Side-chain replacements in a nanobody directed at methylglutaconyl-CoA hydratase

A phenylalanine on a helix near the C-terminus is the most distinctive residue of this site on methylglutaconyl-CoA hydratase from Bacteroidota, offering an aromatic surface among aliphatic and basic side chains. All structures and outcomes here are computed rather than measured, with effects on binding inferred from how the modelled interfaces score.

Target sequence: MNDIVLFEKSNRIGKITLNRPEKRNAMSPELVSGLLEILDRVENEEDVKVVILAAAGKAFCAGADLAYIQKMQEFTPEENLEDSKRLMSLFDRIYNFPKPIIAAVQGHALAGGCGLVTVCDFAFAVPEALFGYTEVRIGFIPALVSVFLQEQIGAAKTQELLLSGDLISAQRAADLGIITESVESDHLMEKVTEFAEKLVEKNSANSMRATKLLLRNIHREERDQKLLLAAKMNAESRSHQDCKDGIAAFLNKETPNW

Starting nanobody sequence: QLQLVESGGGLVQAGGSLRLSCTASGRTNYMGWFRQGPGKEREFVARIFWNDGITYYADSVKGRFTISRDNAKNTLYLQMNSLKSEDTAVYYCAALRVDPFGLEPEDESWGKGTRVTVSS

Here is the predicted structure of the unmutated complex.
Amino acid sequence: MNDIVLFEKSNRIGKITLNRPEKRNAMSPELVSGLLEILDRVENEEDVKVVILAAAGKAFCAGADLAYIQKMQEFTPEENLEDSKRLMSLFDRIYNFPKPIIAAVQGHALAGGCGLVTVCDFAFAVPEALFGYTEVRIGFIPALVSVFLQEQIGAAKTQELLLSGDLISAQRAADLGIITESVESDHLMEKVTEFAEKLVEKNSANSMRATKLLLRNIHREERDQKLLLAAKMNAESRSHQDCKDGIAAFLNKETPNW
Amino acid sequence: QLQLVESGGGLVQAGGSLRLSCTASGRTNYMGWFRQGPGKEREFVARIFWNDGITYYADSVKGRFTISRDNAKNTLYLQMNSLKSEDTAVYYCAALRVDPFGLEPEDESWGKGTRVTVSS
């Protein structure tokens, strides 16, 4: 496939596949833009009632493209803010998408990639998948996801994960409420498809859309303000010396010294 | 390269017990046991996530085998009880390190194996 984000539909289910497996589906500008474009198309697909978000390869998504972020560190603060707002728009778009989105997590979801899972409506993961918001370990901050995650699991568990940068198991993620369920690797797509089919068969499309809209609007004004703050903090963190040192170390296959 | 050294294999009568050990040269995310019986492919037995201690077992060994760890010694254990002739295999210790930044593929390491023979 020469497309970075794939789309196919069957039986009123749309499947979006992240298709940059050689880079562990890291969110380059092209992947972010492609995913946003596909989401716009899927919204207008009248015969798609439920969406599956899947990924090719061994990892679900490794987060931001660090080489791209390093390059952006040479750009103006305004350009970095614009880039950060683009990433914000992706998370916000998924979170507010007018059809249910189910993540099929076949492998590790790291940093912003864990953020993609966090903003989906449901998520099923293989037991060997690891999850984590690892930004602090590279001198970065998990700014955008913090707004969504704290609303979902509360302040104490959010700060535990975001300040430690620790990886957790799929079962731990399920226990915390970050994902819906850990399922056997051989049965992941079967379970996700079965769940999607149940939503298609049992529920009104309009009622699911309206219910999700209501849920997303309960704290919408505060969340929008905090997401803009988070985008600014994300952009600003890129210029801190720790972030420059951390990204450079990891791109050179070294361990940073803090 | 993470080095894994198994020990504890041997000959035991059906119904008996053995305890396997595997010492790792460094830190890891997952450690586990796999086995390969005569004429069979290698199969999963049990694994543990090092950080939170959550375990997972193949159905064929649930209730009979217990995986555990000793953080101070970087050592993984497999306590095998109520052994059956079907448990006869070479048992391999395995470890998986995940790059938390996604730059490198997962790094798998395998021990050389220790033989367990269950006699009737």

In the starting model, binder F101 and L103, both in CDR3, lie against target F250, and binder E104 forms a salt bridge with target K253. Binder N29, Y30 and F49 gather around target L130, while binder D52 hydrogen-bonds to target S169. Each design is made from and compared with the template, meaning the best sequence so far, initially the starting nanobody. All replacements are in the binder.

1. The design with N29W, D52E and G102F ranks far lower than the template. Beforehand, N29 touches target L130, D52 bonds to target S169, and the G102 backbone bonds to target R24. The variant cannot be placed reliably. A ring at position 102 may crowd the loop or restrict a conformation open to glycine, but the three effects are not separable.

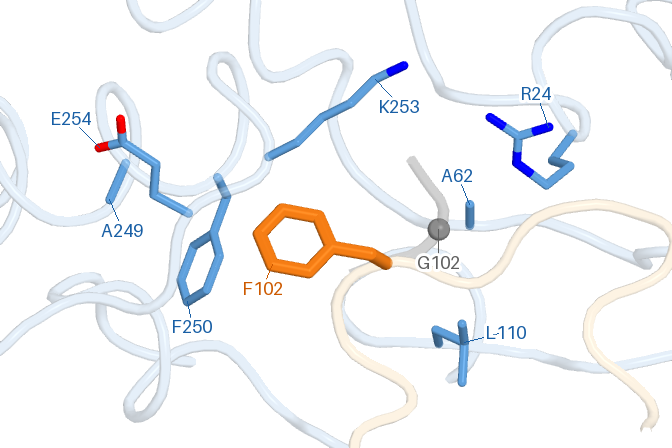
G102F laid onto the template's pose near target R24, L110 and F250, with the old side chain gray, the new one orange and target residues blue. Throughout, dashed lines are the polar contacts of just the one model drawn; the discussion ignores those that don't recur across predictions.

2. Together, R47K, D99F and F101I give a much poorer predicted binder. In the template, R47 and D99 only graze target E128 and L110, respectively, whereas F101 rests against target R137, I138 and F250. No dependable complex emerges. A short, β-branched isoleucine might not reach across that surface, although either other replacement could be responsible.

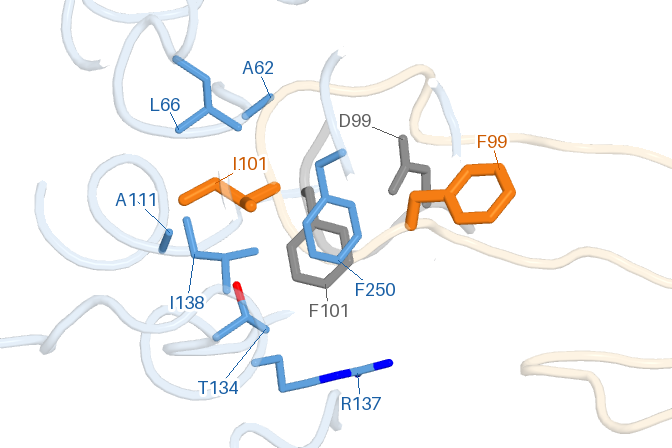
F101I and D99F, with target T134, R137, I138 and F250.

3. The combination I54T, P100L and L103G is computed to be strongly unfavorable. Originally I54 meets target Q171, the P100 backbone bonds to target T134, and L103 contacts target L66, F250 and L251. The new arrangement is uncertain. Glycine removes a whole hydrophobic side chain, and losing proline should loosen the loop; both are plausible costs.

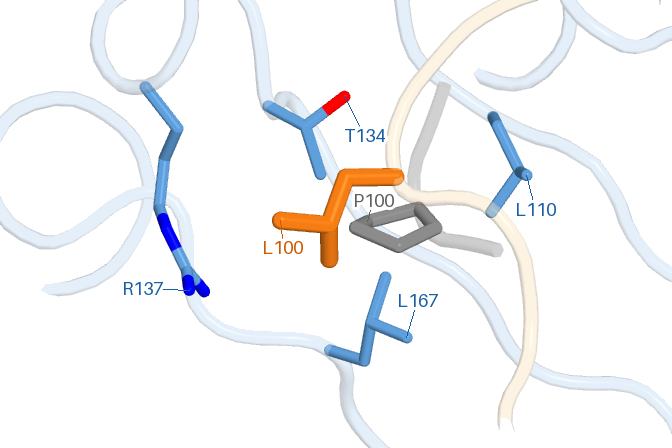
P100L, with target L110, T134, R137 and L167.

4. R47V alone is far inferior by the score. This framework arginine has only marginal contact with target E128, yet the valine variant has no trustworthy docking geometry. The contacts do not explain so large an effect; the arginine may support the nanobody's own binding surface.

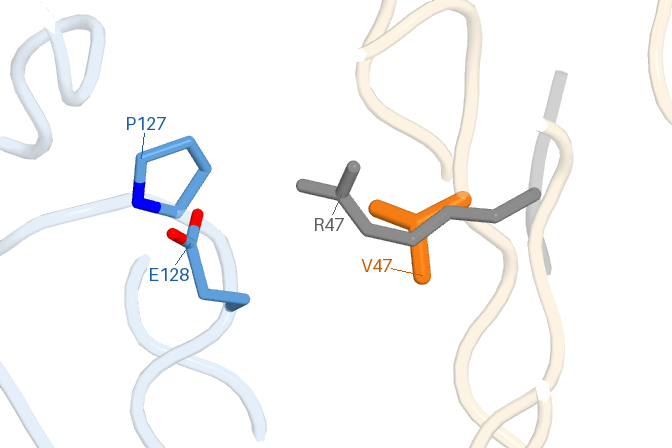
R47V, with target P127 and E128.

5. With D52S, P100V and E104W, the design ranks much lower. The original residues hydrogen-bond to target S169, hydrogen-bond to target T134 and pair with target K253, respectively. Tryptophan cannot supply that salt bridge, and serine has less reach than aspartate, but without a reliable model the cause stays open.

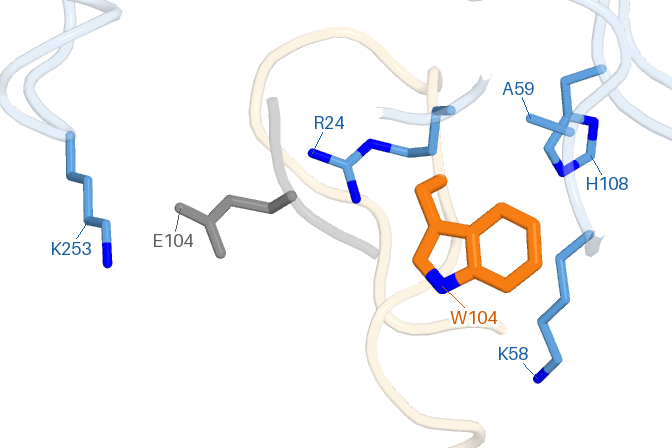
E104W laid onto the template's pose, with target R24, K58, H108 and K253.

6. N29H, I54T and R97E make a poorer predicted binder. N29 and I54 touch target L130 and Q171 in the template, while R97 has no consistent partner on the target. The variant's placement is unresolved. Reduced hydrophobic surface at 54, altered shape at 29 or charge reversal within CDR3 could each contribute.

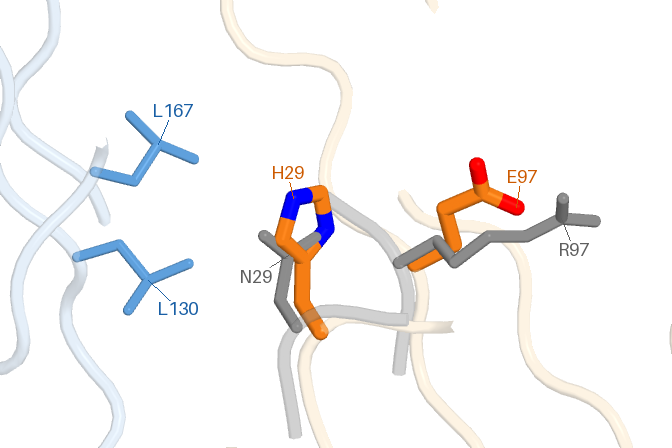
N29H and R97E, with target L130 and L167.

7. D52E by itself ranks about level with the template and is not retained. The longer carboxylate keeps the hydrogen bond to target S169, adds one to its backbone, and lies against S169 and R172. Meanwhile, binder F49 and N51 lose their contacts with target L167, so gains and losses appear to cancel. This replacement alone therefore does not account for design 1.

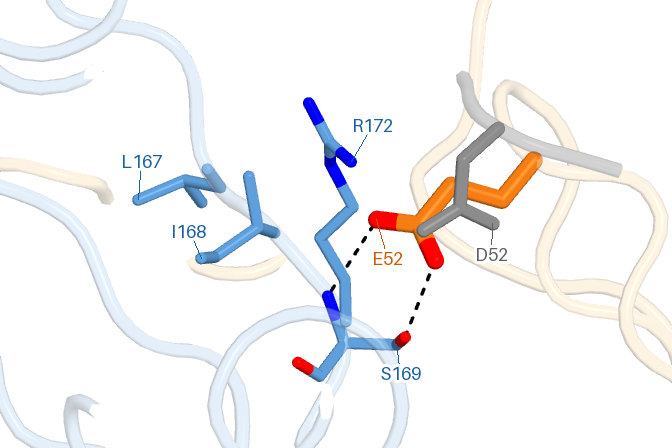
D52E, with target L167, I168, S169 and R172.

8. P100Y is computed to be roughly neutral, and the template stays. Proline contacts target T134 and R137, whereas tyrosine lies on target T255 and P256 in a shifted pose. Binder V98 leaves target H108 and L130, and binder F101 leaves target R137. Proline is thus replaceable in the model, with the new ring contacts perhaps offsetting the lost packing.

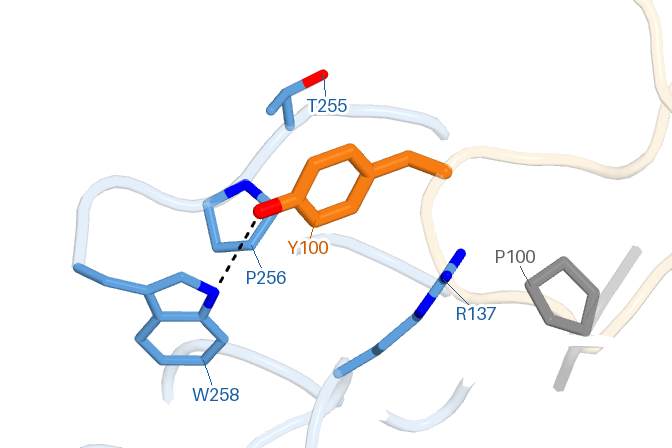
P100Y, with the template laid onto the new pose near target R137, T255 and P256.

9. The set P100L, E104R and E106D is markedly inferior by the score. In the template, P100 bonds to target T134, E104 pairs with target K253, and E106 hydrogen-bonds to target H108. No credible pose is found afterward. Arginine reverses a charge and aspartate shortens a hydrogen-bonding side chain, but neither effect is isolated from the proline replacement.

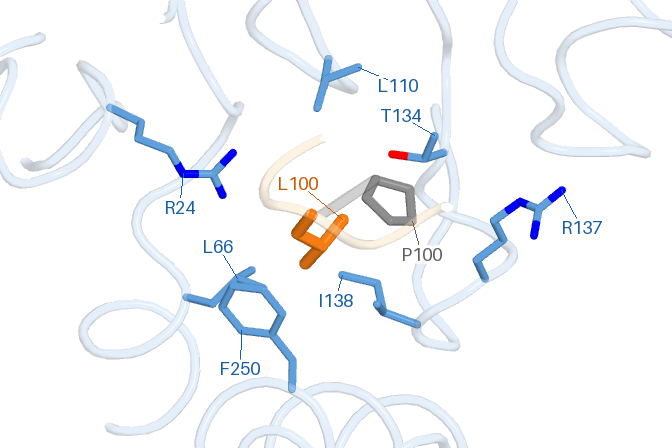
P100L, with target T134, R137, I138 and F250.

10. A design carrying V98Y, P100T and L103S ranks far lower. V98 originally nestles among target H108, L130 and L167, P100 meets target T134 and R137, and L103 covers the patch around target F250. The new contacts cannot be assigned. Tyrosine may be too bulky at 98, and serine too small and polar at 103.

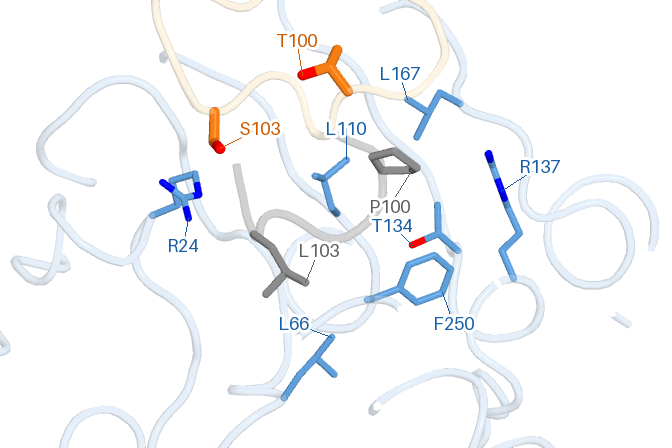
L103S and P100T laid onto the template's pose, with target L66, T134, R137 and F250.

11. D52A, I54W and G102K are jointly computed to be very unfavorable. Alanine removes the carboxylate that bonds to target S169, tryptophan enlarges the residue beside target Q171, and lysine adds a positive charge where the binder backbone meets target R24. Crowding or repulsion is conceivable, though the complex is too uncertain to show either.

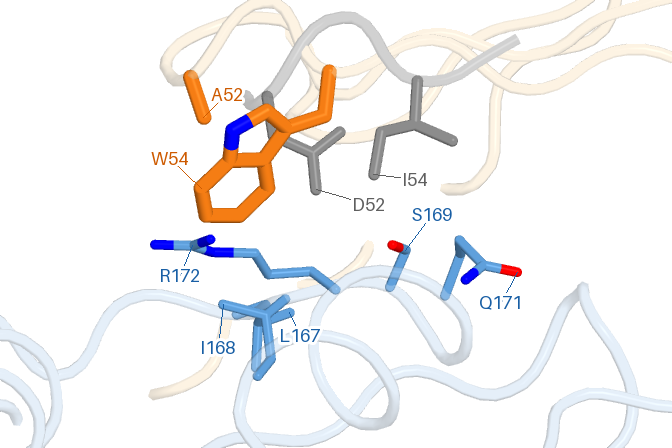
I54W and D52A, with target S169, Q171 and R172.

12. Y56N, F101M and E104R yield a better predicted binder, which becomes the template. Position 56 gives up its hydrogen bond to target E184 and merely brushes target P127. M101 keeps target I138 and F250, leaves R137, and reaches G246, A249 and P256. R104 exchanges the salt bridge to target K253 for hydrogen bonds to the target backbone at A62 and A64, and lies along A62, L110 and F250. As the pose shifts, binder R47, L103 and P105 gain packing against target E128, I138 and H108, respectively, while binder F49 and V98 lose some of theirs. Long, flexible side chains may fit around target F250 more readily, but no single replacement can be credited; E104R also occurs in design 9.

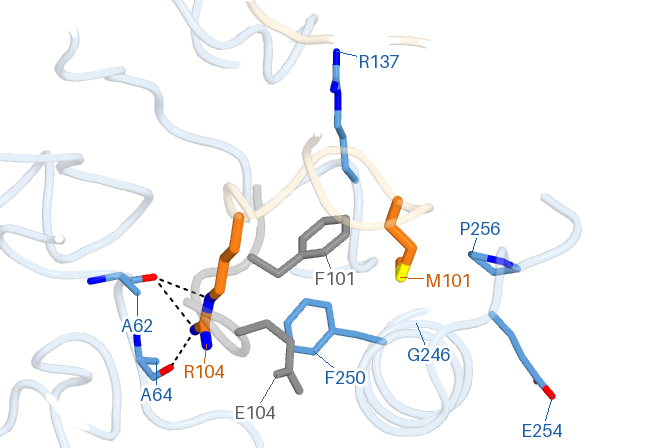
F101M and E104R, with the earlier binder laid onto the new pose near target A62, A64, G246, F250 and P256.

13. Introducing F49H, M101I and R104I makes the design far inferior by the score. F49 had contacted target L130 and S169, M101 the surface around target F250, and R104 the target backbone at A62 and A64. The variant has no well-defined placement. Isoleucine cannot make arginine's side-chain hydrogen bonds, and at 101 it again accompanies a large drop, as in design 2, though never as the sole change.

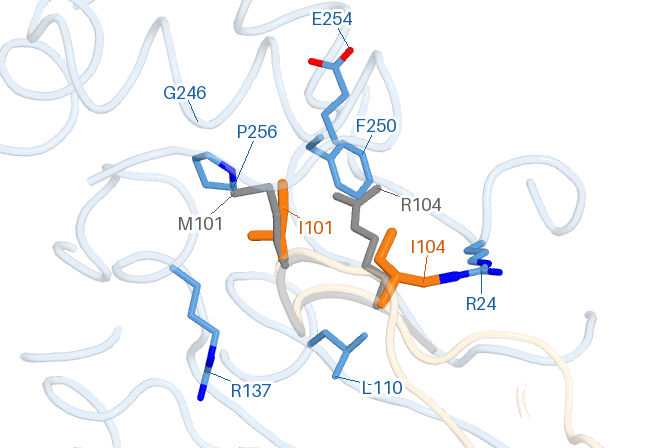
M101I and R104I, with target L110, G246, F250 and P256.

14. The single replacement N56I ranks higher and is carried into the template. Both side chains only skim target P127, and binder R47 loses its packing and salt bridge with target E128, so the contacts do not explain the gain. Isoleucine might better suit the nanobody's local strand. In this model, binder R104 bonds to the backbone of target F250 and lies against F250 and K253, close to the like charge of target R24.

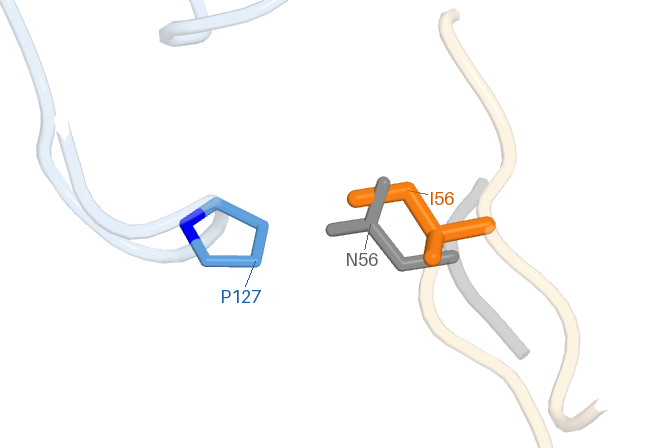
N56I, with target P127.

15. M101Q produces a much poorer predicted binder. Methionine contacts target I138, F250 and P256. Glutamine keeps the latter two and hydrogen-bonds to the target backbone at G246 and F250, but leaves I138. Binder G102 and R104 lose their hydrogen bonds to target T134 and F250, although binder R47 regains its salt bridge with target E128. Because the two side chains are similar in size, the result suggests that this surface favors nonpolar packing, with the new hydrogen bonds failing to repay the cost of stripping water from an amide.

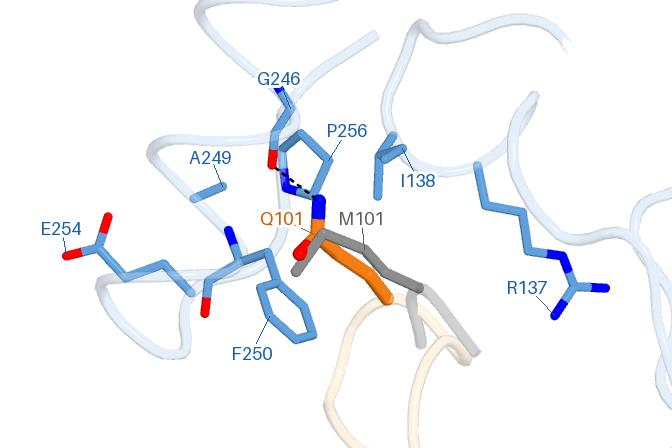
M101Q, with target I138, G246, F250 and P256.

16. I56M, L96F and L103I are computed to be unfavorable as a group. M56 makes fuller contact with target P127, but F96 loses leucine's hold on target H108. I103 keeps target F250, trades I138 for L66, and bonds through its backbone to target R24. Binder V98 and P100 gain contacts, while binder Y30, N51 and M101 lose theirs with target E128, L167 and P256, respectively. These scattered losses may outweigh the gains, even though every replacement remains hydrophobic.

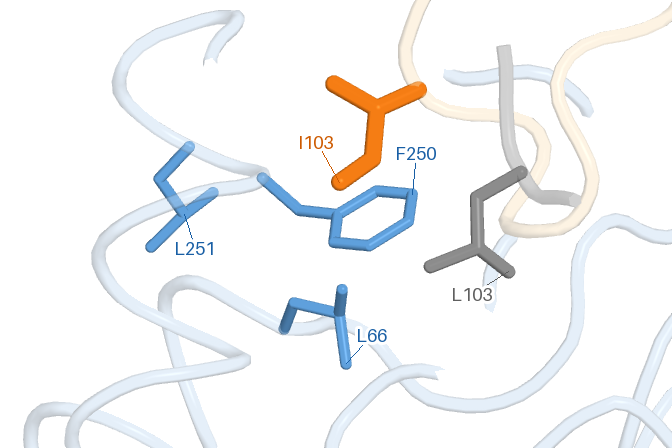
L103I, with the template laid onto the new pose near target L66, F250 and L251.

17. The design combining I54S, M101F and R104E ranks far lower. Serine gives up packing against target Q171 and R172 and scarcely reaches S169. In a shifted pose, F101 returns to target R137 and adds T134, keeping I138 and F250 but leaving P256. E104 restores the salt bridge with target K253 and loses the bond to the F250 backbone. Binder D52, L96 and G102 also lose contacts, while binder Y30, F49 and I56 gain some. The result fits a preference for methionine and arginine in this loop, although I54S could share the blame.

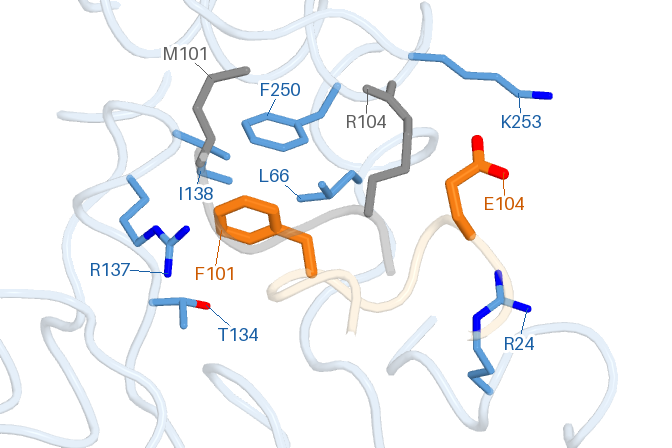
M101F and R104E, with the template laid onto the new pose near target R137, I138, F250 and K253.

The best sequence overall is design 14, which carries Y56I, F101M and E104R relative to the start. It ranks far higher than the starting nanobody, and its interface is predicted with moderate confidence.

Final nanobody sequence: QLQLVESGGGLVQAGGSLRLSCTASGRTNYMGWFRQGPGKEREFVARIFWNDGITIYADSVKGRFTISRDNAKNTLYLQMNSLKSEDTAVYYCAALRVDPMGLRPEDESWGKGTRVTVSS

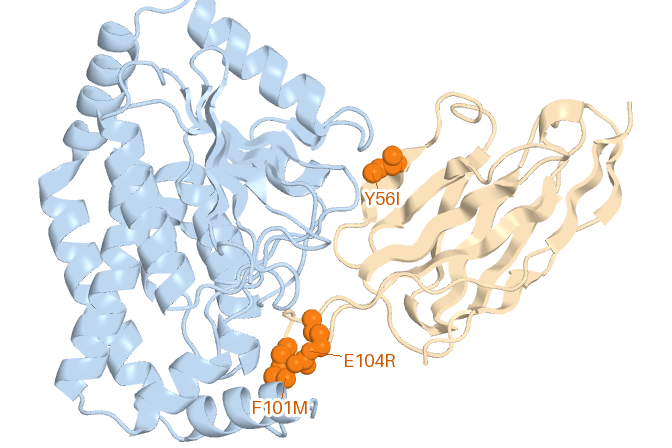
The whole final complex, with the target pale blue, the binder pale orange and the side chains of Y56I, F101M and E104R as orange spheres.

The predictions favor a CDR3 that surrounds target F250. Binder position 101 is best served by a flexible, nonpolar side chain, with methionine spanning target I138, F250 and P256. Leucine at 103 covers the same hydrophobic patch, and arginine at 104 supplies packing and a bond to the target backbone despite the nearby target R24. Binder G102 bonds to target T134, and binder L96 and P105 rest on target H108. Support for these neighbors of 101 comes from modelled contacts and, at most, grouped replacements.

Outside that loop, the favored design keeps aromatic residues at 30 and 49 against target L130, an acidic residue of either length at 52 for target S169, and isoleucine at 54 beside target Q171 and R172. Isoleucine is preferred to asparagine at 56 despite little direct contact. The clearest replacements to avoid are glutamine at 101 and valine at 47. With less certainty, the predictions also disfavor isoleucine at 101, large residues at 102, and small or polar residues at 103.